# Swapping side chains on a nanobody against a PRC-barrel protein

The target was a PRC-barrel domain-containing protein from unclassified Spirochaetota.

Target sequence: MADFTFNGKILKNRTGQKMGEIDRTFIRAWNSSKLGEIDRKSIRNAQSKKVAEFDGKVVKDDLGNKLAAIQDIQKLIEGPTGMPLVAMWYFFVRK

Starting nanobody, numbered sequentially along the chain: QVQLVESGGGLVQAGGSLRLSCAASGYSIDTYAVGWFRQAPGKEREGVAAMRISDGLRLYADSVKGRFTISRDKGKNTVYLQMDSLKPEDTATYYCAAAEYFGFGSGDTQWGQGTQVTVSS

Here is the predicted structure of the unmutated complex.
């Protein structure tokens, strides 16, 4: 059972409260401020520094260490898969 | 039961500084993010600053960037908000927040009682 839902733009928790969103390539928090951004394979922080990458199966940090498999992320967040889903996990769900 | 207790608020002249503290009276095993929110009379509560404990990911409202700094003292289980170059529009009740997730969903967030910050011109 997924604790979060993502509709392709907005991430919500199980009670329907907005946790964050994606605006084109920008990841924005509850205050609409830019928290980070994505491109085809990379997740970047608010200073555009690469902090993670996703190859379609595995998310790795900038040193190459595995952070998660997409299947584990999909257990936590119901919604369209892909780079936006991974970003929602990275910034708002990852502990 | 964890209780969050804010301190350090008060009256200050514009351009001055204050440091807010938030002490937990115990440990929450599910706290992975901490932050500061504020609410002025007649307005919605808004996020000011937040930090994820595991990797230090930080977020600031655009209105406070460069002036406010969130930090944490691991040894004392205490979160701080350093507020510099204060403006009258920073006047509000400031609340400490602790949450399982960085998004700070209201159902997932523990709040302190609040501390008043008043900035006079």
């Amino acid at each position: 059972m997924a604790d979060f839902t993502f509709n392709g733009k907005i991430l919500k928790n199980r009670t329907g409260q907005k946790m964050g969103e994606i605006d084109r390539t920008f990841i924005r928090a509850w205050n609409s401020s830019k928290l980070g951004e994505i491109d085809r394979k990379s997740i970047r922080n608010a200073q555009s520094k690469k902090v993670a990458e996703f190859d379609g199966k595995v998310v790795k940090d900038d040193l190459g260490n595995k952070l998660a498999a997409i299947q584990d992320i999909q257990k936590l967040i119901e919604g369209p898969t892909g780079m936006p889903l991974v970003a929602m996990w990275y910034f708002f769900v990852r502990k | 039961q964890v209780q969050l207790v804010e301190s350090g608020g008060g009256l200050v002249q514009a351009g001055g500084s204050l440091r807010l503290s938030c002490a937990a009276s115990g440990y929450s095993i599910d706290t992975y993010a901490v932050g500061w929110f504020r609410q002025a009379p007649g307005k919605e509560r808004e996020g000011v600053a937040a930090m994820r404990i595991s990797d230090g990911l930080r977020l600031y409202a655009d209105s406070v960037k460069g002036r406010f700094t969130i930090s944490r003292d691991k040894g004392k289980n205490t979160v701080y908000l350093q507020m510099d170059s204060l403006k009258p529009e920073d006047t509000a009740t400031y609340y400490c927040a602790a949450a399982e997730y960085f998004g700070f969903g209201s159902g997932d967030t523990q709040w302190g009682q609040g501390t008043q910050v008043t900035v006079s011109s």

All structures and binding effects here were computed rather than measured, and the predictions could be mistaken.

## 1. Arg52→Leu and Gly103→His

The mutant with Arg52→Leu and Gly103→His was predicted to bind far less tightly than the starting design, the first baseline. In CDR2, Arg52 had hydrogen-bonded to the backbone of target Tyr90 and Arg94, which a leucine side chain cannot do. In CDR3, Gly103 had grazed target Met19, Trp30 and Phe92, perhaps leaving little room for histidine. The mutant could not be placed reliably on the target, and either swap could have been responsible.

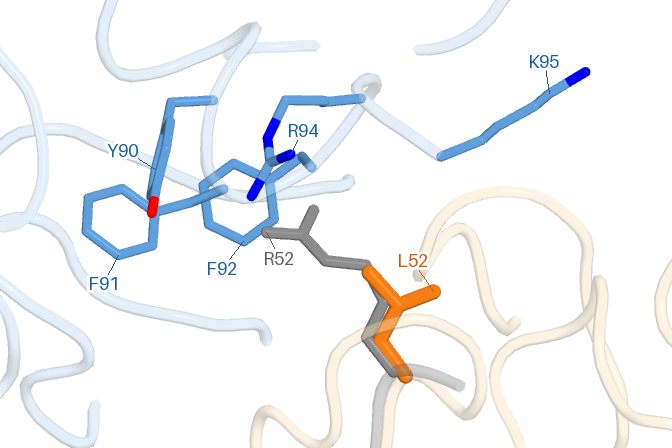
Arg52→Leu overlaid on the baseline pose, with the old side chain gray, the new one orange, and target Tyr90, Phe91, Phe92, Arg94 and Lys95 blue. Here and below, any dashes link polar atoms that lie close in one sampled model; some don't hold up in repeat predictions, and the text doesn't count them.

## 2. Leu57→Val and Ser106→Arg

Following Leu57→Val and Ser106→Arg, predicted binding was greatly reduced. Leu57 in CDR2 had rested against target Leu35 and Phe91, while Ser106 in CDR3 had hydrogen-bonded to target Gln17 through both backbone and side chain. No dependable complex emerged. Valine may have been too short for the hydrophobic patch, or arginine too bulky for serine's place.

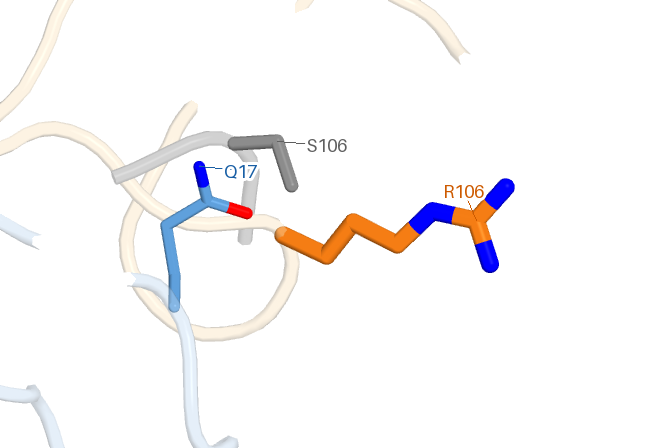
Ser106→Arg with target Gln17.

## 3. Thr31→Asp and Gly105→Ala

Adding Thr31→Asp and Gly105→Ala was expected to make binding tighter. Position 31 in CDR1 made no lasting target contact with either side chain. In CDR3, Gly105 had only brushed target Asn13, Gln17 and Met19, whereas alanine settled against Gln17.

Elsewhere, binder Leu59 gained contact with target Ser33, and binder Tyr101 with target Met19. Binder Tyr32 lost its packing against target Lys95, and binder Ser106 its backbone hydrogen bond to target Gln17. Alanine's methyl group may have filled space and steadied the loop, though its effect was not isolated. Both swaps entered the baseline.

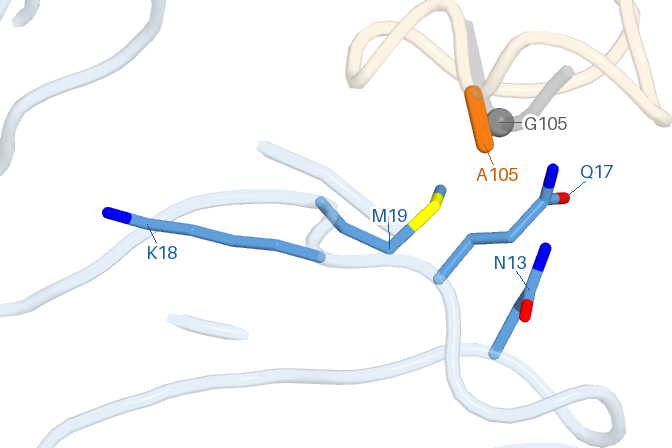
Gly105→Ala with target Asn13, Gln17, Lys18 and Met19.

## 4. Leu57→Ile and Gly107→Arg

The mutant carrying Leu57→Ile and Gly107→Arg was predicted to bind much less tightly than the baseline, and its position on the target was uncertain. Isoleucine is as hydrophobic as leucine but branches nearer the backbone, so it may have fitted poorly against target Leu35 and Phe91. Alternatively, arginine may have distorted CDR3 where the Gly107 backbone had hydrogen-bonded to target Gln17.

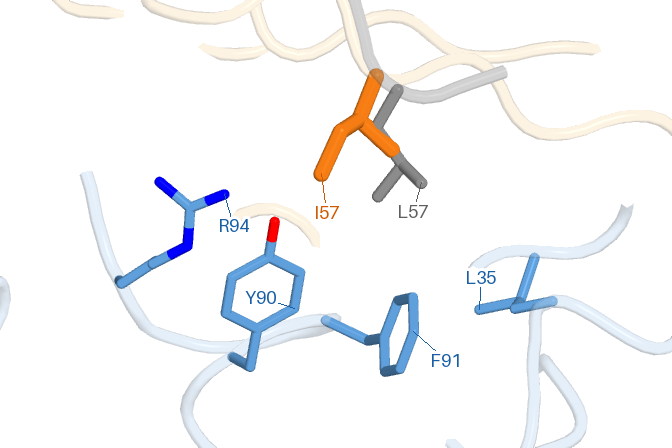
Leu57→Ile with target Leu35, Tyr90, Phe91 and Arg94.

## 5. Glu100→Gln and Ser106→Thr

Following Glu100→Gln and Ser106→Thr, computed binding was essentially unaltered. Glu100 in CDR3 had lain against target Lys95 and formed a salt bridge with it, but neutral glutamine made only glancing contact. Threonine likewise gave up serine's hydrogen bond to target Gln17. Neither interaction seemed essential, perhaps because polar groups must shed favorable contacts with water to pair up. The baseline was kept.

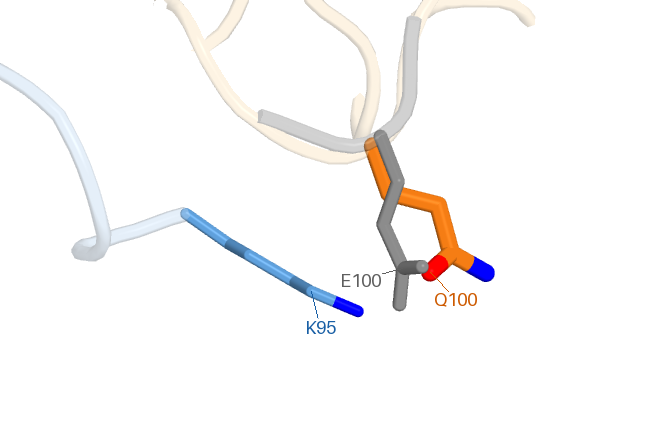
Glu100→Gln with target Lys95.

## 6. Phe104→Trp and Asp108→Leu

Adding Phe104→Trp and Asp108→Leu to CDR3 was expected to weaken binding. Tryptophan still leaned on target Trp30, as phenylalanine had, but the binder's framework residues Phe37 and Ala50 lost their contacts with it. Leucine could not keep Asp108's hydrogen bond to target Asn13.

Binder Leu59 shifted from target Ser33 to Ala29, and the backbone of binder Tyr60 gained a hydrogen bond to Ser33. The larger ring may have disturbed the fit around Trp30, although the missing Asn13 bond could also have mattered.

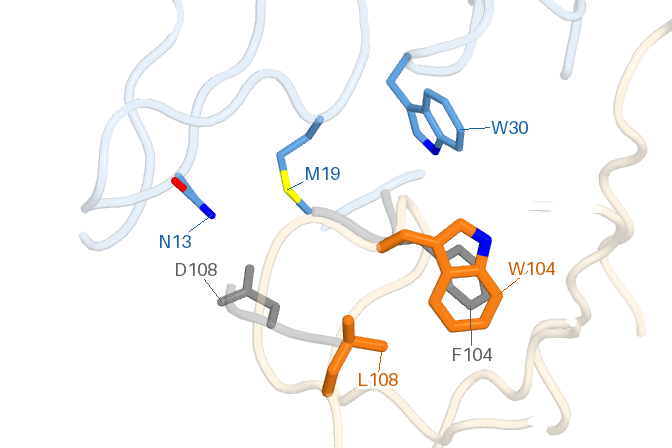
Phe104→Trp and Asp108→Leu with target Asn13, Met19 and Trp30.

## 7. Tyr32→Leu and Arg58→Thr

The mutant with Tyr32→Leu and Arg58→Thr was predicted to bind more tightly than the baseline. Position 32 in CDR1 had no stable target contact before or after, and position 58 in CDR2 only skimmed target Leu35 in both designs. The one change was the loss of a hydrogen bond from binder Arg52 to the backbone of target Phe91, so the contacts did not explain the gain. Both swaps were carried forward.

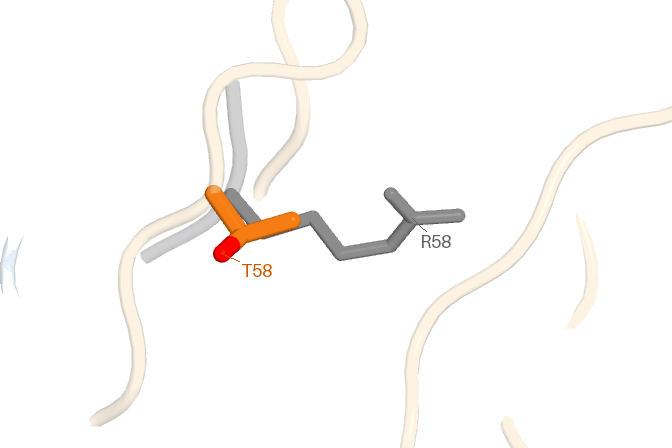
Arg58→Thr, with no target residue near enough to be drawn.

## 8. Arg52→Leu and Glu100→Gln

Following Arg52→Leu and Glu100→Gln, predicted binding fell sharply, and no trustworthy bound arrangement was found. Glutamine at 100 had been tolerated in mutant 5, whereas leucine at 52 had now featured in two severe losses. This pointed to Arg52, whose hydrogen bonds to the backbone of target Tyr90 and Arg94 probably outweighed any repulsion from Arg94's positive charge.

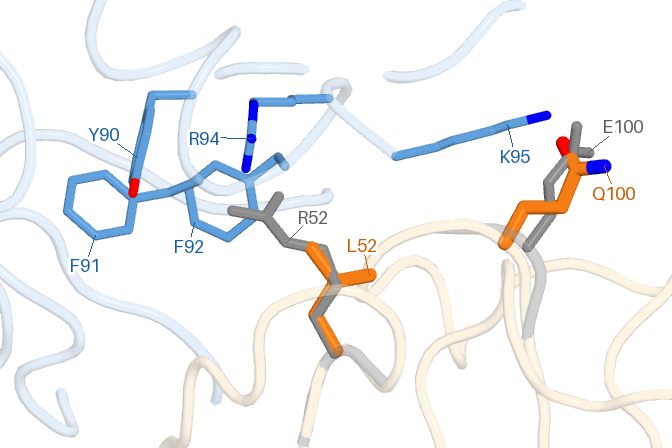
Arg52→Leu and Glu100→Gln overlaid on the baseline pose, with target Tyr90, Phe91, Phe92, Arg94 and Lys95.

## 9. Phe102→Leu and Ala105→Lys

Adding Phe102→Leu and Ala105→Lys was expected to make binding far weaker. In the baseline's CDR3, Phe102 had pressed against target Leu35, and Ala105 against target Gln17. Leucine offered less hydrophobic surface, while lysine put a long, charged chain where only small residues had been. With the mutant's placement unresolved, neither explanation could be checked.

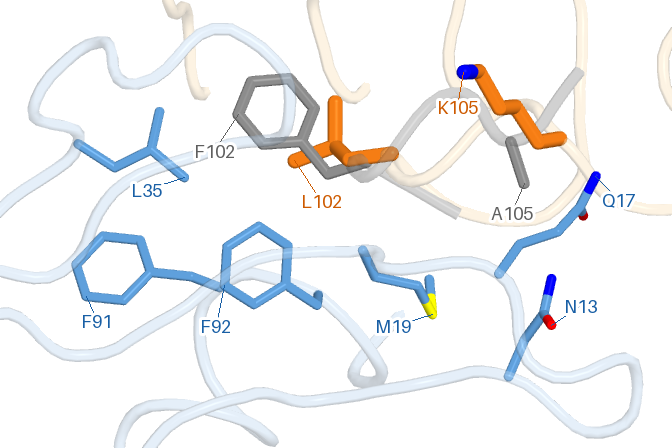
Ala105→Lys and Phe102→Leu with target Asn13, Gln17, Met19, Leu35, Phe91 and Phe92.

## 10. Ser54→Thr and Ser106→Leu

The mutant with Ser54→Thr and Ser106→Leu was predicted to bind about as well as the baseline. In CDR2, threonine retained a hydroxyl, kept the hydrogen bond to the backbone of target Lys95 and added packing against that residue. Binder Arg52 regained its bond to the backbone of target Phe91, while position 106 lost its bond to target Gln17. These changes may have cancelled out or mattered little, and neither swap was kept.

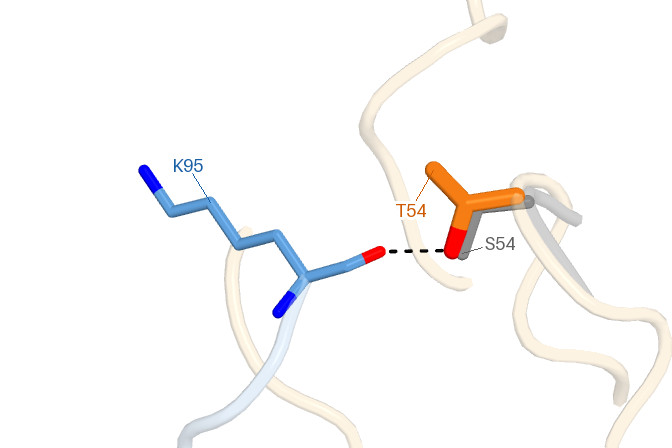
Ser54→Thr with target Lys95.

## 11. Leu57→Pro and Phe102→Met

Following Leu57→Pro and Phe102→Met, computed binding was greatly reduced, with no convincing complex. Both original side chains had covered target Leu35, and Leu57 had also reached target Phe91. Proline is short and constrains the backbone, and methionine is flexible where phenylalanine is flat and rigid, so either could have loosened this hydrophobic cluster.

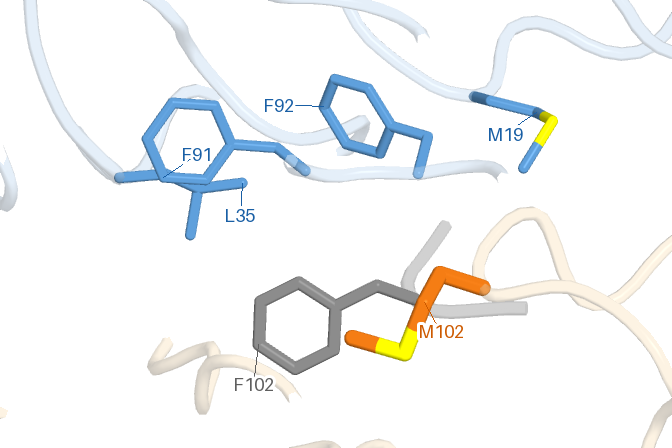
Phe102→Met with target Met19, Leu35, Phe91 and Phe92.

## 12. Leu59→Ile and Asp108→Asn

Adding Leu59→Ile and Asp108→Asn was expected to make binding much weaker. Leu59 in CDR2 had spanned target Trp30, Ser33 and Leu35; isoleucine kept the last two but traded Trp30 for Ala29. Asparagine lost Asp108's hydrogen bond to target Asn13, although binder Ser106 recovered a backbone bond to target Gln17. As in mutant 6, reduced packing around Trp30 coincided with loss of the Asn13 bond, suggesting that at least one mattered.

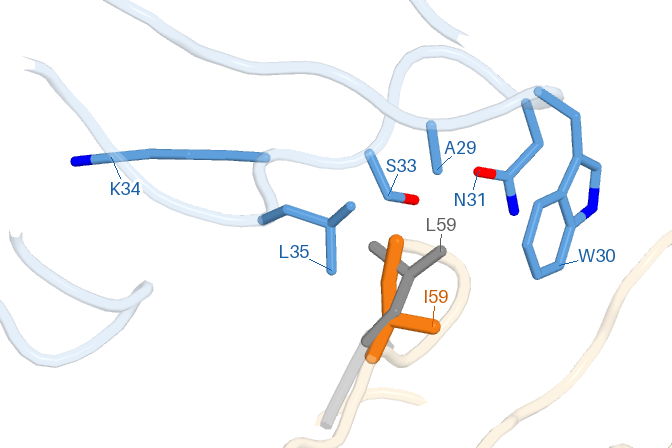
Leu59→Ile with target Ala29, Trp30, Asn31, Ser33, Lys34 and Leu35.

## 13. Glu100→Lys and Phe102→Leu

The mutant with Glu100→Lys and Phe102→Leu was predicted to bind far less tightly than the baseline. Lysine still lay against target Lys95, but the salt bridge became a meeting of two positive charges. Leucine kept contact with target Leu35, and binder Tyr101 gained contact with target Phe92. Repulsion could explain why this mutant fared worse than mutant 5, with its neutral glutamine. However, Phe102→Leu had also appeared in mutant 9, so the missing ring remained a suspect.

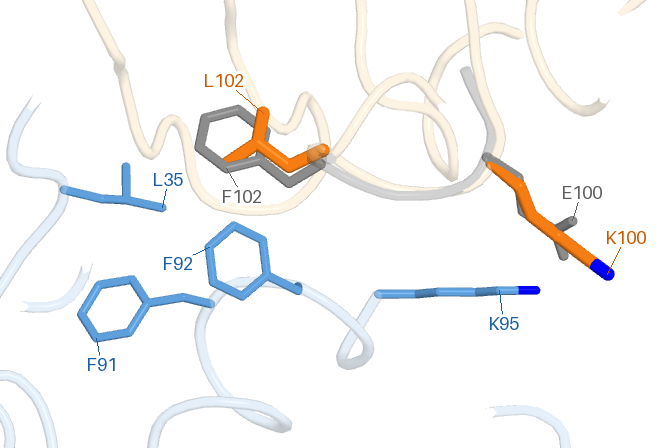
Phe102→Leu and Glu100→Lys with target Leu35, Phe91, Phe92 and Lys95.

## 14. Asp31→Pro and Glu100→Asp

Following Asp31→Pro and Glu100→Asp, predicted binding was reduced. Position 31 only grazed target Lys95 with either residue. Aspartate at 100 kept the negative charge but, being one carbon shorter, lost both the salt bridge and the packing with Lys95. Mutant 5 had tolerated a similar loss, so the cost may instead have come from proline or aspartate altering the shape of its loop.

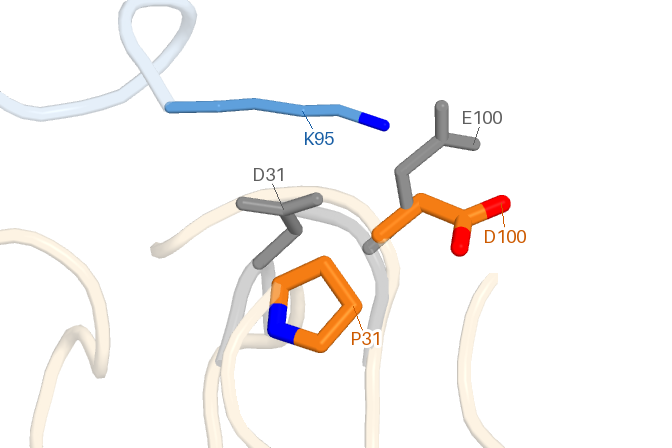
Glu100→Asp and Asp31→Pro with target Lys95.

## 15. Asp55→Tyr and Leu57→Trp

Adding Asp55→Tyr and Leu57→Trp to CDR2 was expected to weaken binding severely. Asp55 had formed a salt bridge with target Arg94, which uncharged tyrosine could not replace. Tryptophan may also have been too large for leucine's place against target Leu35 and Phe91. The mutant had no well-defined binding position, so its new contacts were unknown.

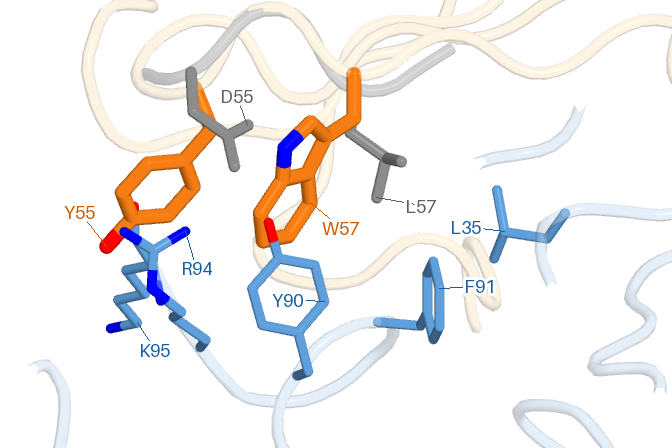
Leu57→Trp and Asp55→Tyr overlaid on the baseline pose, with target Leu35, Tyr90, Phe91, Arg94 and Lys95.

## 16. Ala99→Ser and Ser106→Thr

The mutant with Ala99→Ser and Ser106→Thr was predicted to bind more tightly than the baseline. Position 99 in CDR3 made no persistent target contact in either form, and threonine at 106 exchanged a hydrogen bond to target Gln17 for a faint touch. The contacts did not account for the improvement. Ser106→Thr had appeared in mutant 5 with a different partner and baseline, so neither swap could be credited alone. Both joined the baseline.

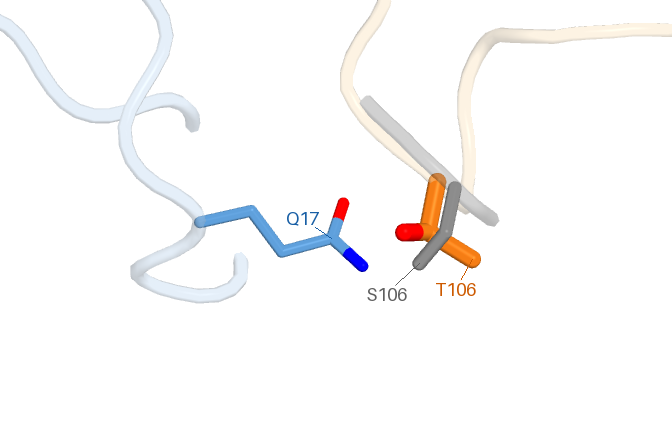
Ser106→Thr with target Gln17.

## 17. Gly103→Asp and Thr106→Asn

Following Gly103→Asp and Thr106→Asn, computed binding dropped steeply, and the complex could not be modelled with confidence. Gly103 had lightly touched target Met19 and Phe92, as Thr106 had target Gln17. Since position 106 had accepted serine, threonine and leucine, the likelier cause was aspartate at 103, which brought charge toward hydrophobic residues and removed glycine's backbone freedom.

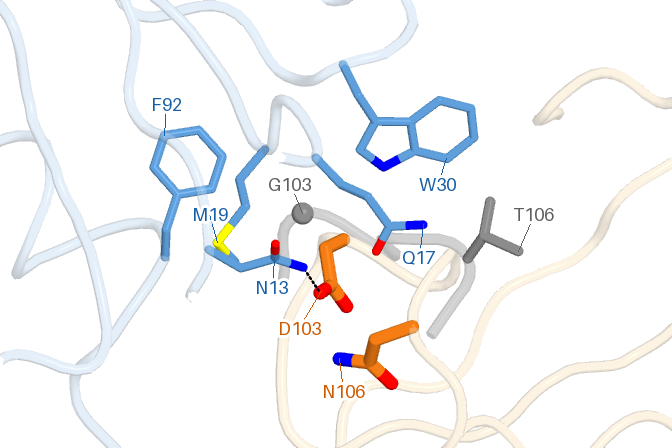
Gly103→Asp and Thr106→Asn with target Asn13, Gln17, Met19, Trp30 and Phe92.

## 18. Leu59→Lys and Phe102→Thr

Adding Leu59→Lys and Phe102→Thr was expected to make binding far weaker. Leu59 had nestled against target Trp30, Ser33 and Leu35, and Phe102 against target Leu35 and Phe92. No reliable complex resulted, plausibly because a charged residue and a small polar one were poor matches for this largely hydrophobic surface. The baseline stayed as it was.

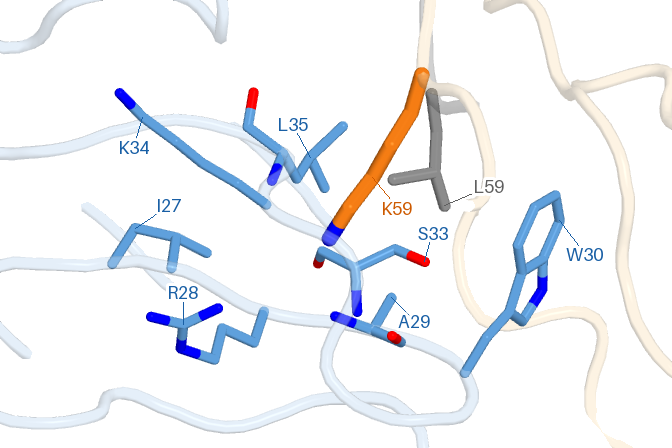
Leu59→Lys overlaid on the baseline pose, with target Ile27, Arg28, Ala29, Trp30, Ser33, Lys34 and Leu35.

## The best design

Mutant 16 was the best overall, with a confidently modelled interface and far better predicted binding than the start. It carried Thr31→Asp, Tyr32→Leu, Arg58→Thr, Ala99→Ser, Gly105→Ala and Ser106→Thr.

Final sequence: QVQLVESGGGLVQAGGSLRLSCAASGYSIDDLAVGWFRQAPGKEREGVAAMRISDGLTLYADSVKGRFTISRDKGKNTVYLQMDSLKPEDTATYYCAASEYFGFATGDTQWGQGTQVTVSS

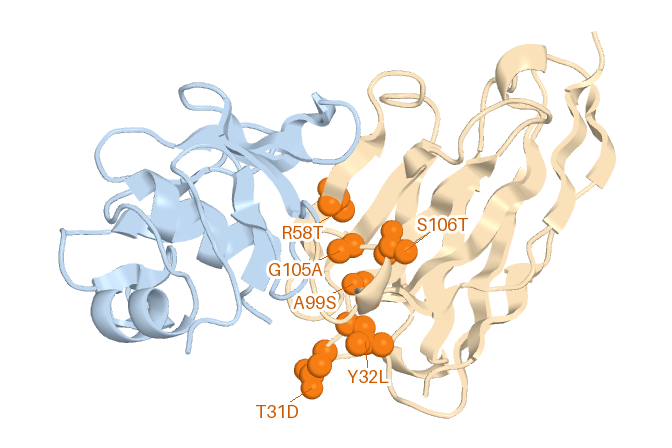
The final complex, with the target pale blue, the binder pale orange and side chains that differ from the start as orange spheres.

## What this target wants from a binder

The predictions favored closely fitted hydrophobic side chains over target Trp30 and Leu35. Binder Phe37, Ala50 and Leu59 met Trp30, while binder Leu57, Leu59 and Phe102 covered Leu35. The aromatic Tyr101 of the binder spanned target Phe4, Met19, Val93 and Lys95.

Among the binder's polar residues, they favored Arg52 and a small hydroxyl residue at 54 to bond with the target's C-terminal backbone, Asp55 opposite target Arg94, and Asp108 opposite target Asn13. Glutamate or glutamine suited position 100 beside target Lys95. CDR3 did best with glycine at 103 and 107 and alanine at 105, while 106 was more permissive.

Because swaps came in pairs, lessons about single positions remained inferences. The predictions argued against replacing binder Arg52, reshaping Leu57, Leu59 or Phe102 even conservatively, enlarging Phe104, placing a positive charge at 100, or crowding the small CDR3 positions with long or charged side chains. The predicted gains came from leaving the main contacts intact and changing residues at or beyond the edge of the interface.